Editing a minibinder against a Streptomyces DUF1795 protein

The target is a DUF1795 domain-containing protein from Streptomyces.

Target sequence: MLVLALIGGAVWWANRGEDGPLAGRPRVTDAEAGLSYAVPEGWRHDTAKDEDLIDAFSSQMTKKAEADGPSSAFMTGPAGRPVAPADLKTATETAARSNAEFFFPDQPTTLQESRPATVGGRPAHTAVLRVATSDGDTAYLELTVVAVDSAHTGFLLGLTTGGAPEDSALRELDEITASADTVTAAG

Starting binder sequence: MEKVYRVRAPVRLKDGREETIEREFVDNDKAFLKRALRKAGIKASEISPGEAWKVFEAMYAAKRAAR

The predicted pose of the binder on its target:
Amino acid sequence: MLVLALIGGAVWWANRGEDGPLAGRPRVTDAEAGLSYAVPEGWRHDTAKDEDLIDAFSSQMTKKAEADGPSSAFMTGPAGRPVAPADLKTATETAARSNAEFFFPDQPTTLQESRPATVGGRPAHTAVLRVATSDGDTAYLELTVVAVDSAHTGFLLGLTTGGAPEDSALRELDEITASADTVTAAG
Amino acid sequence: MEKVYRVRAPVRLKDGREETIEREFVDNDKAFLKRALRKAGIKASEISPGEAWKVFEAMYAAKRAAR
Repeated sequence: MLVLALIGGAVWWANRGEDGPLAGRPRVTDAEAGLSYAVPEGWRHDTAKDEDLIDAFSSQMTKKAEADGPSSAFMTGPAGRPVAPADLKTATETAARSNAEFFFPDQPTTLQESRPATVGGRPAHTAVLRVATSDGDTAYLELTVVAVDSAHTGFLLGLTTGGAPEDSALRELDEITASADTVTAAG
Repeated sequence: MEKVYRVRAPVRLKDGREETIEREFVDNDKAFLKRALRKAGIKASEISPGEAWKVFEAMYAAKRAAR
């Protein structure tokens, strides 16, 4: 009857995070956010830099571009309050626009994607904003909000800044987000 | 009382001008870049996202140096 669903769920749970393109990479564990994620080649996570973040973020990693090409950042943090699964879409889209105002003020943005997601078997939602500049450069902001448990909500924020090719930078952010898993939240 | 930090970030604008962005900030300044550009007289359209990111990197460096 439902035995197949239970077996499939257990196998899926046990194997997630091990099958992605970032399997085997070092991981960042952000207990304040209740999240972990993989560090791809070319990215750097420095625990001391996590302590320098503004209060909204509790971990970061960065990838510097060679020369004047695009730079990328990936950050995690706790949401200010728990978000029920039914509210994840609105909360994610609203928070994505607020973060775009913080990182890319007064720049035109387009909501390019808004989709449900799953992180560590938990309900989540992803919003992607495309930021267009007057010289034709494009940046992306990808925010995923995760209902880690009934009392804790965390987020993953991926950013690219300028340059091309935009599709490969966004694909890399997607891969990092897909590597994410939930962990026991610290608060 | 929140700690106040000071950023000093050289940037190159889209038209080739070189400017220095200076601003005091606190940890939860949610309009940091917008206010810094306004103080410097720089419109958002004049700075690329990559150059703007250098201002955020300078912000993080200022916090690190004050530790």

All structures and binding outcomes here are computed predictions, not measurements.

1. The first candidate carries Lys63Leu, in the binder's second helix. Its parent, the starting design, has no reliable placement on the target, so Lys63 has no contacts to describe. In summary, the edit is a predicted setback. The leucine version cannot be placed reliably either, so contacts offer no explanation, and Lys63 stays.

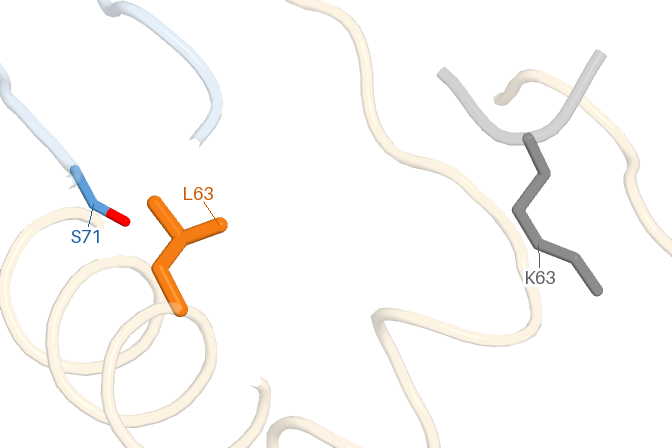
Lys63Leu near target Ser71, with the old binder overlaid on the new pose, the old side chain gray, the new one orange and the target blue. The close-ups each come from a single predicted structure, whose polar contacts are dashed; the text counts only contacts that most of the models share.

2. Tyr60Gln changes the same helix, where the tyrosine likewise has no dependable contacts. Here predicted binding goes up sharply, and this candidate becomes the parent. The binder now has a defined pose, with its Gln60 lying against target Asp52 and Leu53 and hydrogen-bonding to the target's own Gln60. A slim, flexible amide probably suits this partly polar spot better than a bulky ring.

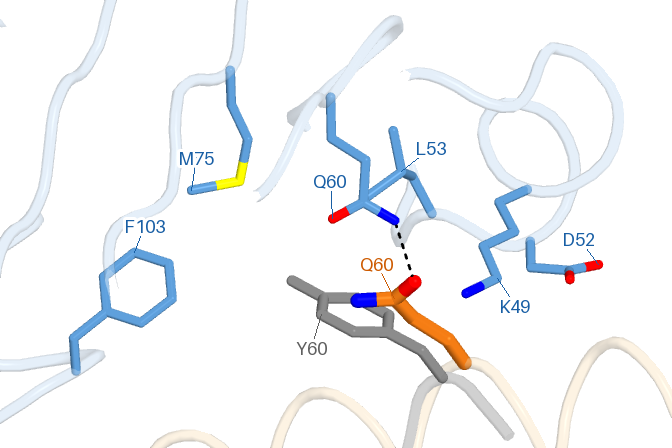
Tyr60Gln with target Asp52, Leu53 and Gln60.

3. Asp27His alters a binder loop residue that rests on target Ile54 and Asp55 and hydrogen-bonds to the latter's backbone, despite their shared negative charge. With this edit, predicted binding comes out weaker than the parent's, and it is dropped. Histidine hydrogen-bonds to target Asp55 but loses the packing, suggesting that a close fit matters more than relieving the repulsion.

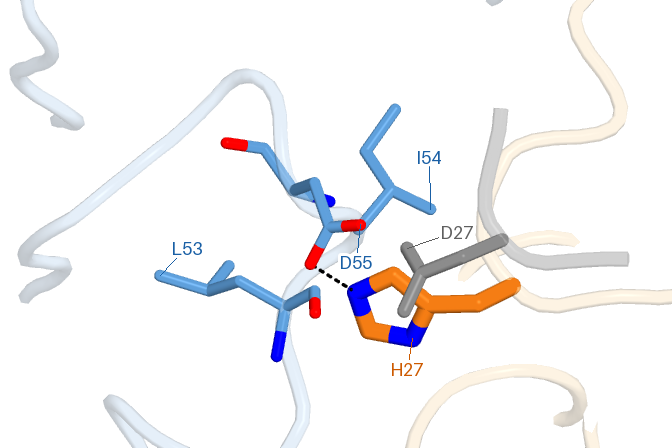
Asp27His with target Leu53, Ile54 and Asp55.

4. This candidate combines Leu33Val, Lys34Phe and Pro49Leu. In the binder's first helix, Leu33 and Lys34 touch target Pro105, and the lysine forms salt bridges with target Glu101 and Asp106. Pro49, in the second helix, sits against target Phe104, Thr133 and Thr161. For this trio, predicted binding is far lower, and the parent stands. No dependable pose remains. Losing the salt bridges is a plausible cause, but the edits cannot be separated.

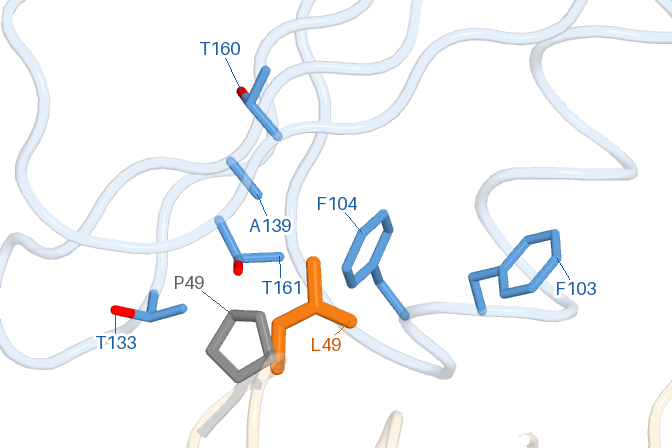
Pro49Leu overlaid on the parent's pose, with target Phe104, Thr133 and Thr161.

5. Pro49Phe changes only the proline that meets target Phe104, Thr133 and Thr161. The prediction flags a fall in affinity, so proline stays. Phenylalanine reaches target Phe103 but gives up Thr133, and the backbone of binder Ala44 loses its hydrogen bond to target Gln107. The larger ring may shift the binder, at a cost that new contacts with target Ala56 and Asn99 do not repay.

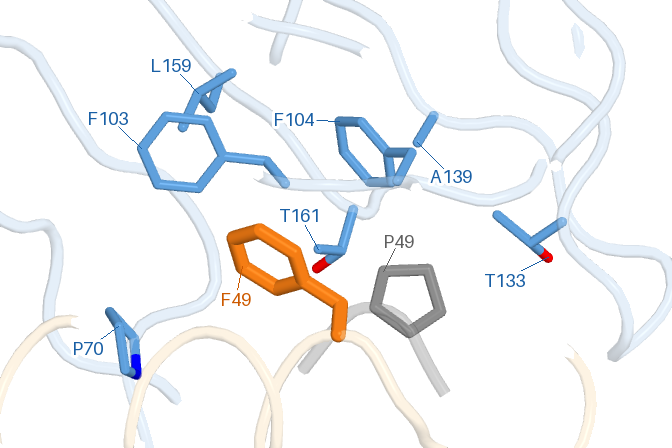
Pro49Phe with target Phe103, Phe104, Thr133 and Thr161.

6. Leu33Phe, Lys34Ile and Ser45Thr come together. Binder Leu33 and Lys34 meet target Pro105, the lysine also makes its salt bridges, and loop residue Ser45 grazes target Gln107 and Ser134. Introducing these edits greatly lowers predicted affinity, and none is kept. The binder again lacks a reliable placement. Isoleucine cannot pair with the target's acids, although the other edits may also contribute.

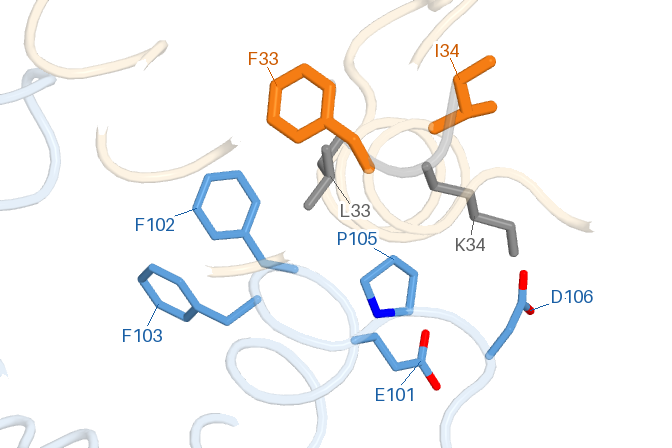
Leu33Phe and Lys34Ile with target Glu101, Pro105 and Asp106.

7. Next come Lys30Met, Gln60Tyr and Lys63Arg. Binder Lys30, in a loop, brushes target Phe102, while binder Gln60 contacts target Asp52, Leu53 and Gln60. Binder Lys63 hydrogen-bonds to the backbone of target Leu53 and pairs with target Asp55. In sum, the set is a large predicted setback and is discarded. The pose becomes uncertain, as it is with tyrosine at position 60 in the starting design. That makes the reversion a suspect without clearing the other edits.

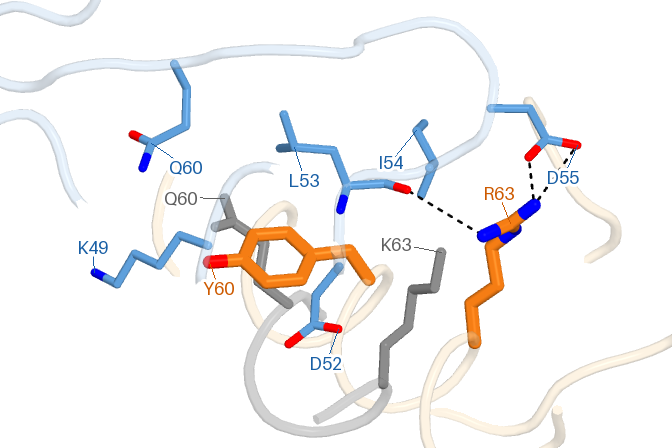
Gln60Tyr and Lys63Arg with target Asp52, Leu53, Asp55 and Gln60.

8. Asp27Tyr replaces the loop aspartate lying against target Ile54 and Asp55. Predicted binding goes down, and the parent is unchanged. Tyrosine only skims target Asp55, and although some packing appears elsewhere, binder Arg67 loses its salt bridge to target Glu51. Together with the histidine result, this suggests that rings fit the loop less well than a short side chain.

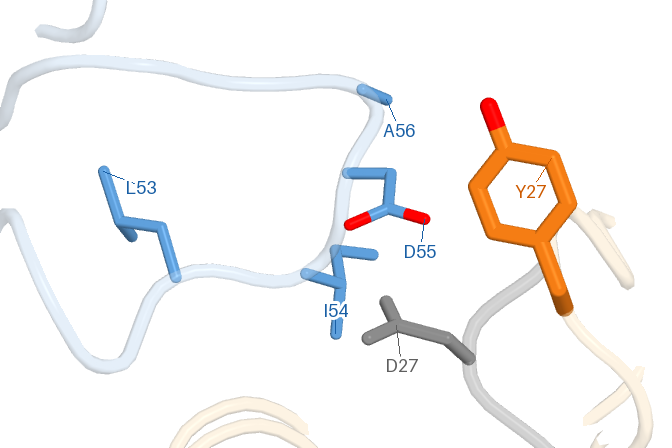
Asp27Tyr with target Ile54, Asp55 and Ala56.

9. Val26Thr edits a binder loop residue with no lasting target contact. With threonine, modelled binding comes out stronger than the parent's, and the edit is carried forward. Thr26 makes no lasting contact either, but neighbouring Asp27 now bonds backbone to backbone with target Asp55, giving up its earlier hydrogen bond and its contact with target Ile54. Binder Lys63 also settles against target Asp52. The benefit seems indirect, perhaps a small adjustment of the loop.

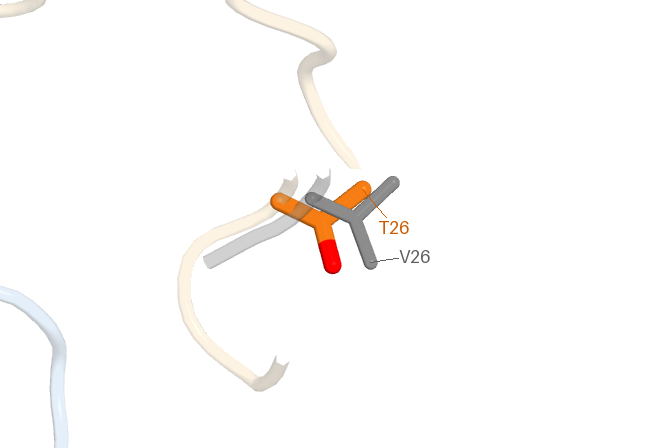
Val26Thr, with no target residue close enough to draw.

10. This candidate carries Asn28Lys, Phe56Trp and Gln60Asn. Binder Asn28, in a loop, grazes target Asp55. On the second helix, Phe56 nestles among target Leu53, Ile54, Phe57, Met75, Phe102 and Phe103, and binder Gln60 meets target Asp52 and Gln60. For this set, predicted binding is much lower, so it is dropped. Lys28 has no stable contact, Trp56 loses target Leu53 while hydrogen-bonding to target Gln60, and Asn60 hardly reaches the target. The shorter amide and the larger ring could each spoil the fit.

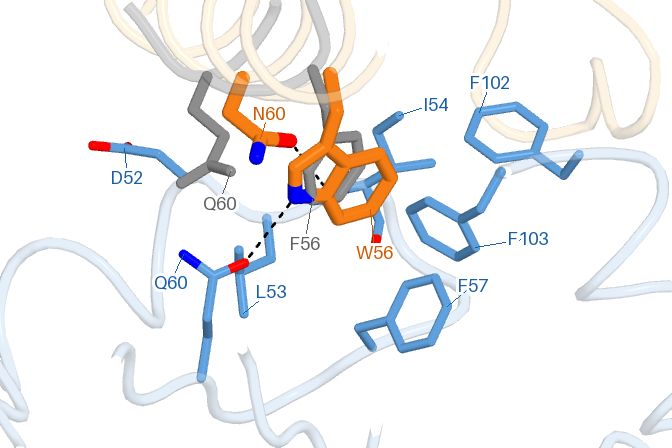
Phe56Trp and Gln60Asn with target Asp52, Leu53, Phe57, Gln60, Phe102 and Phe103.

11. Lys30Leu replaces the loop lysine that brushes target Phe102. The prediction flags a steep fall in affinity, and lysine stays. Leu30 and binder Met59 both now press against target Phe102, while binder Lys63 trades packing with target Asp52 for a salt bridge to target Asp55. These contacts do not explain the loss, but they show that added hydrophobic contact need not help.

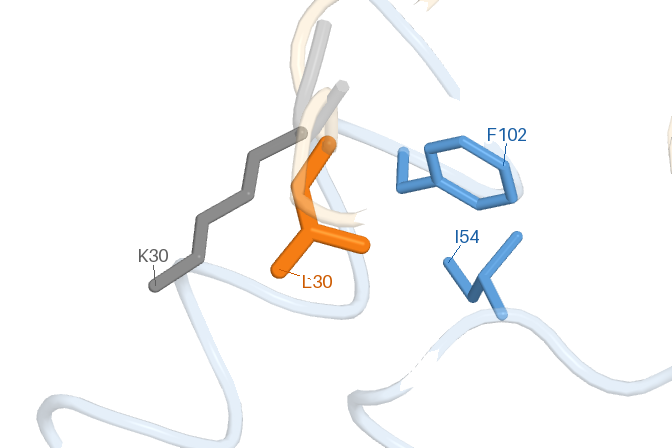
Lys30Leu with target Ile54 and Phe102.

12. Arg6Pro falls in the binder's first strand, where arginine has no persistent target contact. Introducing it greatly lowers predicted affinity, and the parent stands. The binder can no longer be placed with confidence. Proline lacks a backbone amide hydrogen and can disturb a strand, which may matter in this particular sequence.

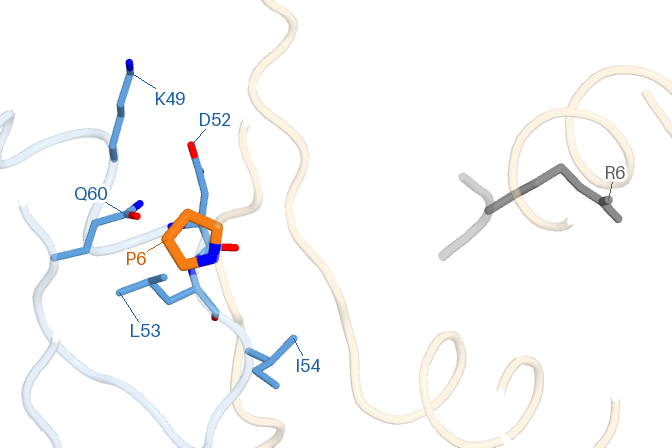
Arg6Pro overlaid on the parent's pose, with target Asp52, Leu53 and Ile54.

13. Glu19Val, Lys30Leu and Ala31Val are combined. Binder Glu19, in the second strand, has no lasting target contact, while loop residues Lys30 and Ala31 skim target Phe102. In summary, this is a large predicted setback, and the candidate is set aside. Leu30 again lies against target Phe102, Val31 only grazes it, and Val19 stays out of the interface. Lys30Leu fares poorly alone, so it could account for the result.

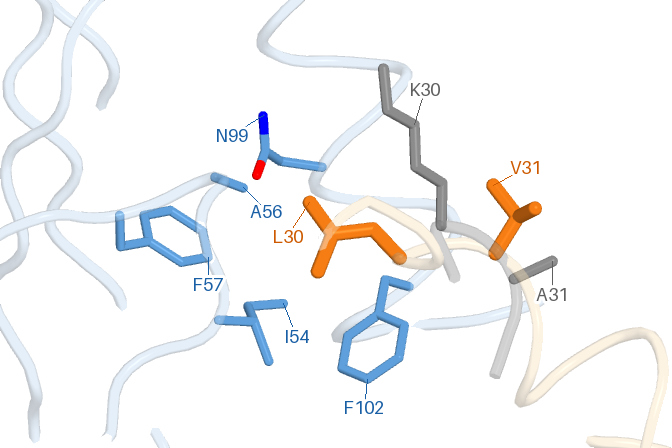
Lys30Leu and Ala31Val with target Ile54, Asn99 and Phe102.

14. Arg6Pro, Glu19Val and Arg23Asp all fall in the binder's strands, at positions without stable target contacts. Predicted binding goes up, and all three edits enter the parent. The new residues also stay out of the interface, but binder Phe25, Ala44 and Pro49 gain packing with target Ile54, Asp106 and Asp137, respectively, while binder Gly50 and Trp53 lose contact with target Thr161. The binder may be seated a little differently. No single edit can be credited, and the contrast with Arg6Pro alone suggests that its effect depends on the surrounding sequence.

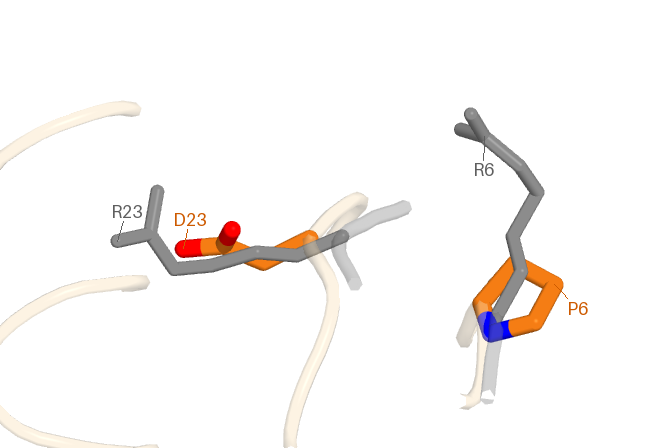
Arg6Pro and Arg23Asp, with no target residue close enough to draw.

15. Lys34Met changes only the first-helix lysine that bridges target Glu101 and Asp106 and leans on target Pro105. With methionine, predicted binding comes out far weaker than the parent's, so lysine stays. Met34 keeps the proline contact but cannot form salt bridges. Because the side chains are similar in size, the missing positive charge is the likely cause.

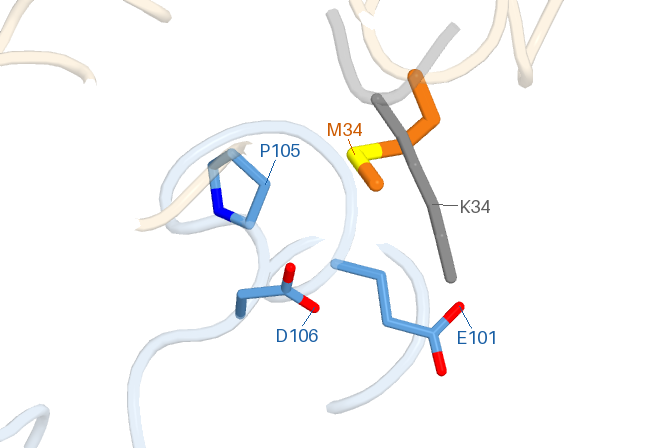
Lys34Met with target Glu101, Pro105 and Asp106.

16. This candidate joins Phe32Arg, Lys34Arg and Ala44Lys. In the binder's first helix, Phe32 brushes target Phe102 and Lys34 holds its salt bridges. Loop residue Ala44 touches target Asp106 and bonds through its backbone to target Gln107. For these edits, predicted binding is far lower, and none is kept. No reliable pose emerges even though position 34 remains positive. Arginine's shape there, or the new charges at positions 32 and 44, could be responsible.

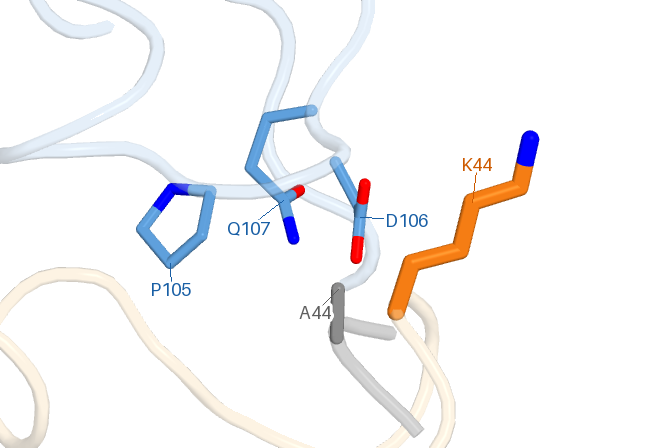
Ala44Lys with target Pro105, Asp106 and Gln107.

17. Lys14Gln, Pro49Tyr and Arg64Tyr come together. Binder Lys14, in a loop, skims target Thr133 through Asp135. On the second helix, Pro49 fits among target Phe104, Thr133, Asp137, Ala139 and Thr161, and binder Arg64 forms a salt bridge with target Asp52. Introducing the set sharply lowers predicted affinity, and the parent stands. Gln14 has no stable contact, and Tyr64 touches target Asp52 without the charge pairing. Tyr49 meets target Phe103, Phe104 and Thr161, just as phenylalanine does. A similar shift and the lost salt bridge may both contribute.

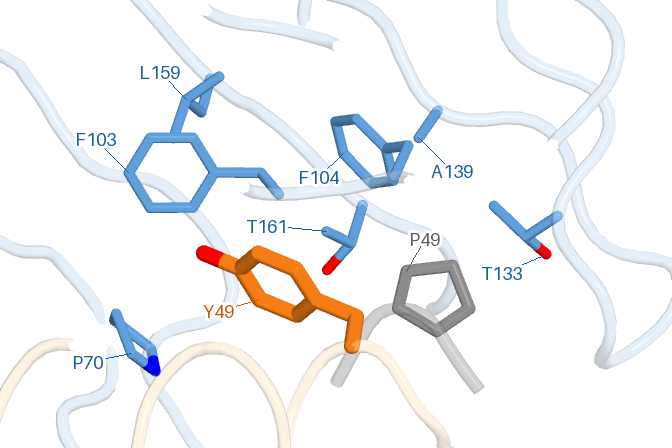
Pro49Tyr with target Phe103, Phe104, Thr133 and Thr161.

The best design overall is candidate 14, which carries Arg6Pro, Glu19Val, Arg23Asp, Val26Thr and Tyr60Gln. It is predicted to bind far better than the starting design, with a confidently modelled interface.

Final binder sequence: MEKVYPVRAPVRLKDGREVTIEDEFTDNDKAFLKRALRKAGIKASEISPGEAWKVFEAMQAAKRAAR

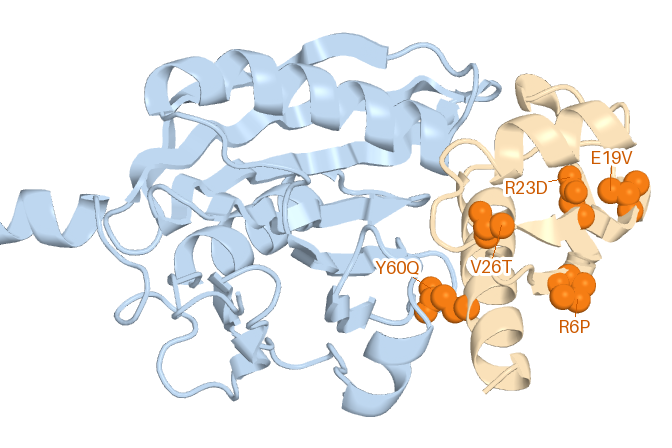
The final complex, with the target pale blue, the binder pale orange and side chains that differ from the start as orange spheres.

The predictions favor a binder whose second helix supplies a hydrophobic core with polar residues alongside. Binder Trp53, Phe56 and Met59 cover a target patch that includes Leu53, Phe57, Met75, Phe102 and Phe103, although none of the three is edited alone. Position 60 favors glutamine, which reaches target Gln60, and position 49 favors compact proline over an aromatic ring.

Around this core, the predictions favor positive side chains facing the target's acids. The clearest case is binder Lys34, opposite target Glu101 and Asp106. Binder Arg64 and Arg67 pair with the acidic patch at target Glu51 and Asp52, with binder Lys63 beside them. In the binder's loops, the favored residues are threonine at 26, aspartate at 27 and lysine at 30, while Ala44 offers its backbone to target Gln107.

The changes to avoid are removing the charge at binder position 34, placing aromatic rings at 27, 49 or 60, and putting leucine at 30. Strand edits away from the interface can improve predicted binding, but they are best judged in combination, since Arg6Pro is unfavorable alone yet belongs to the best design.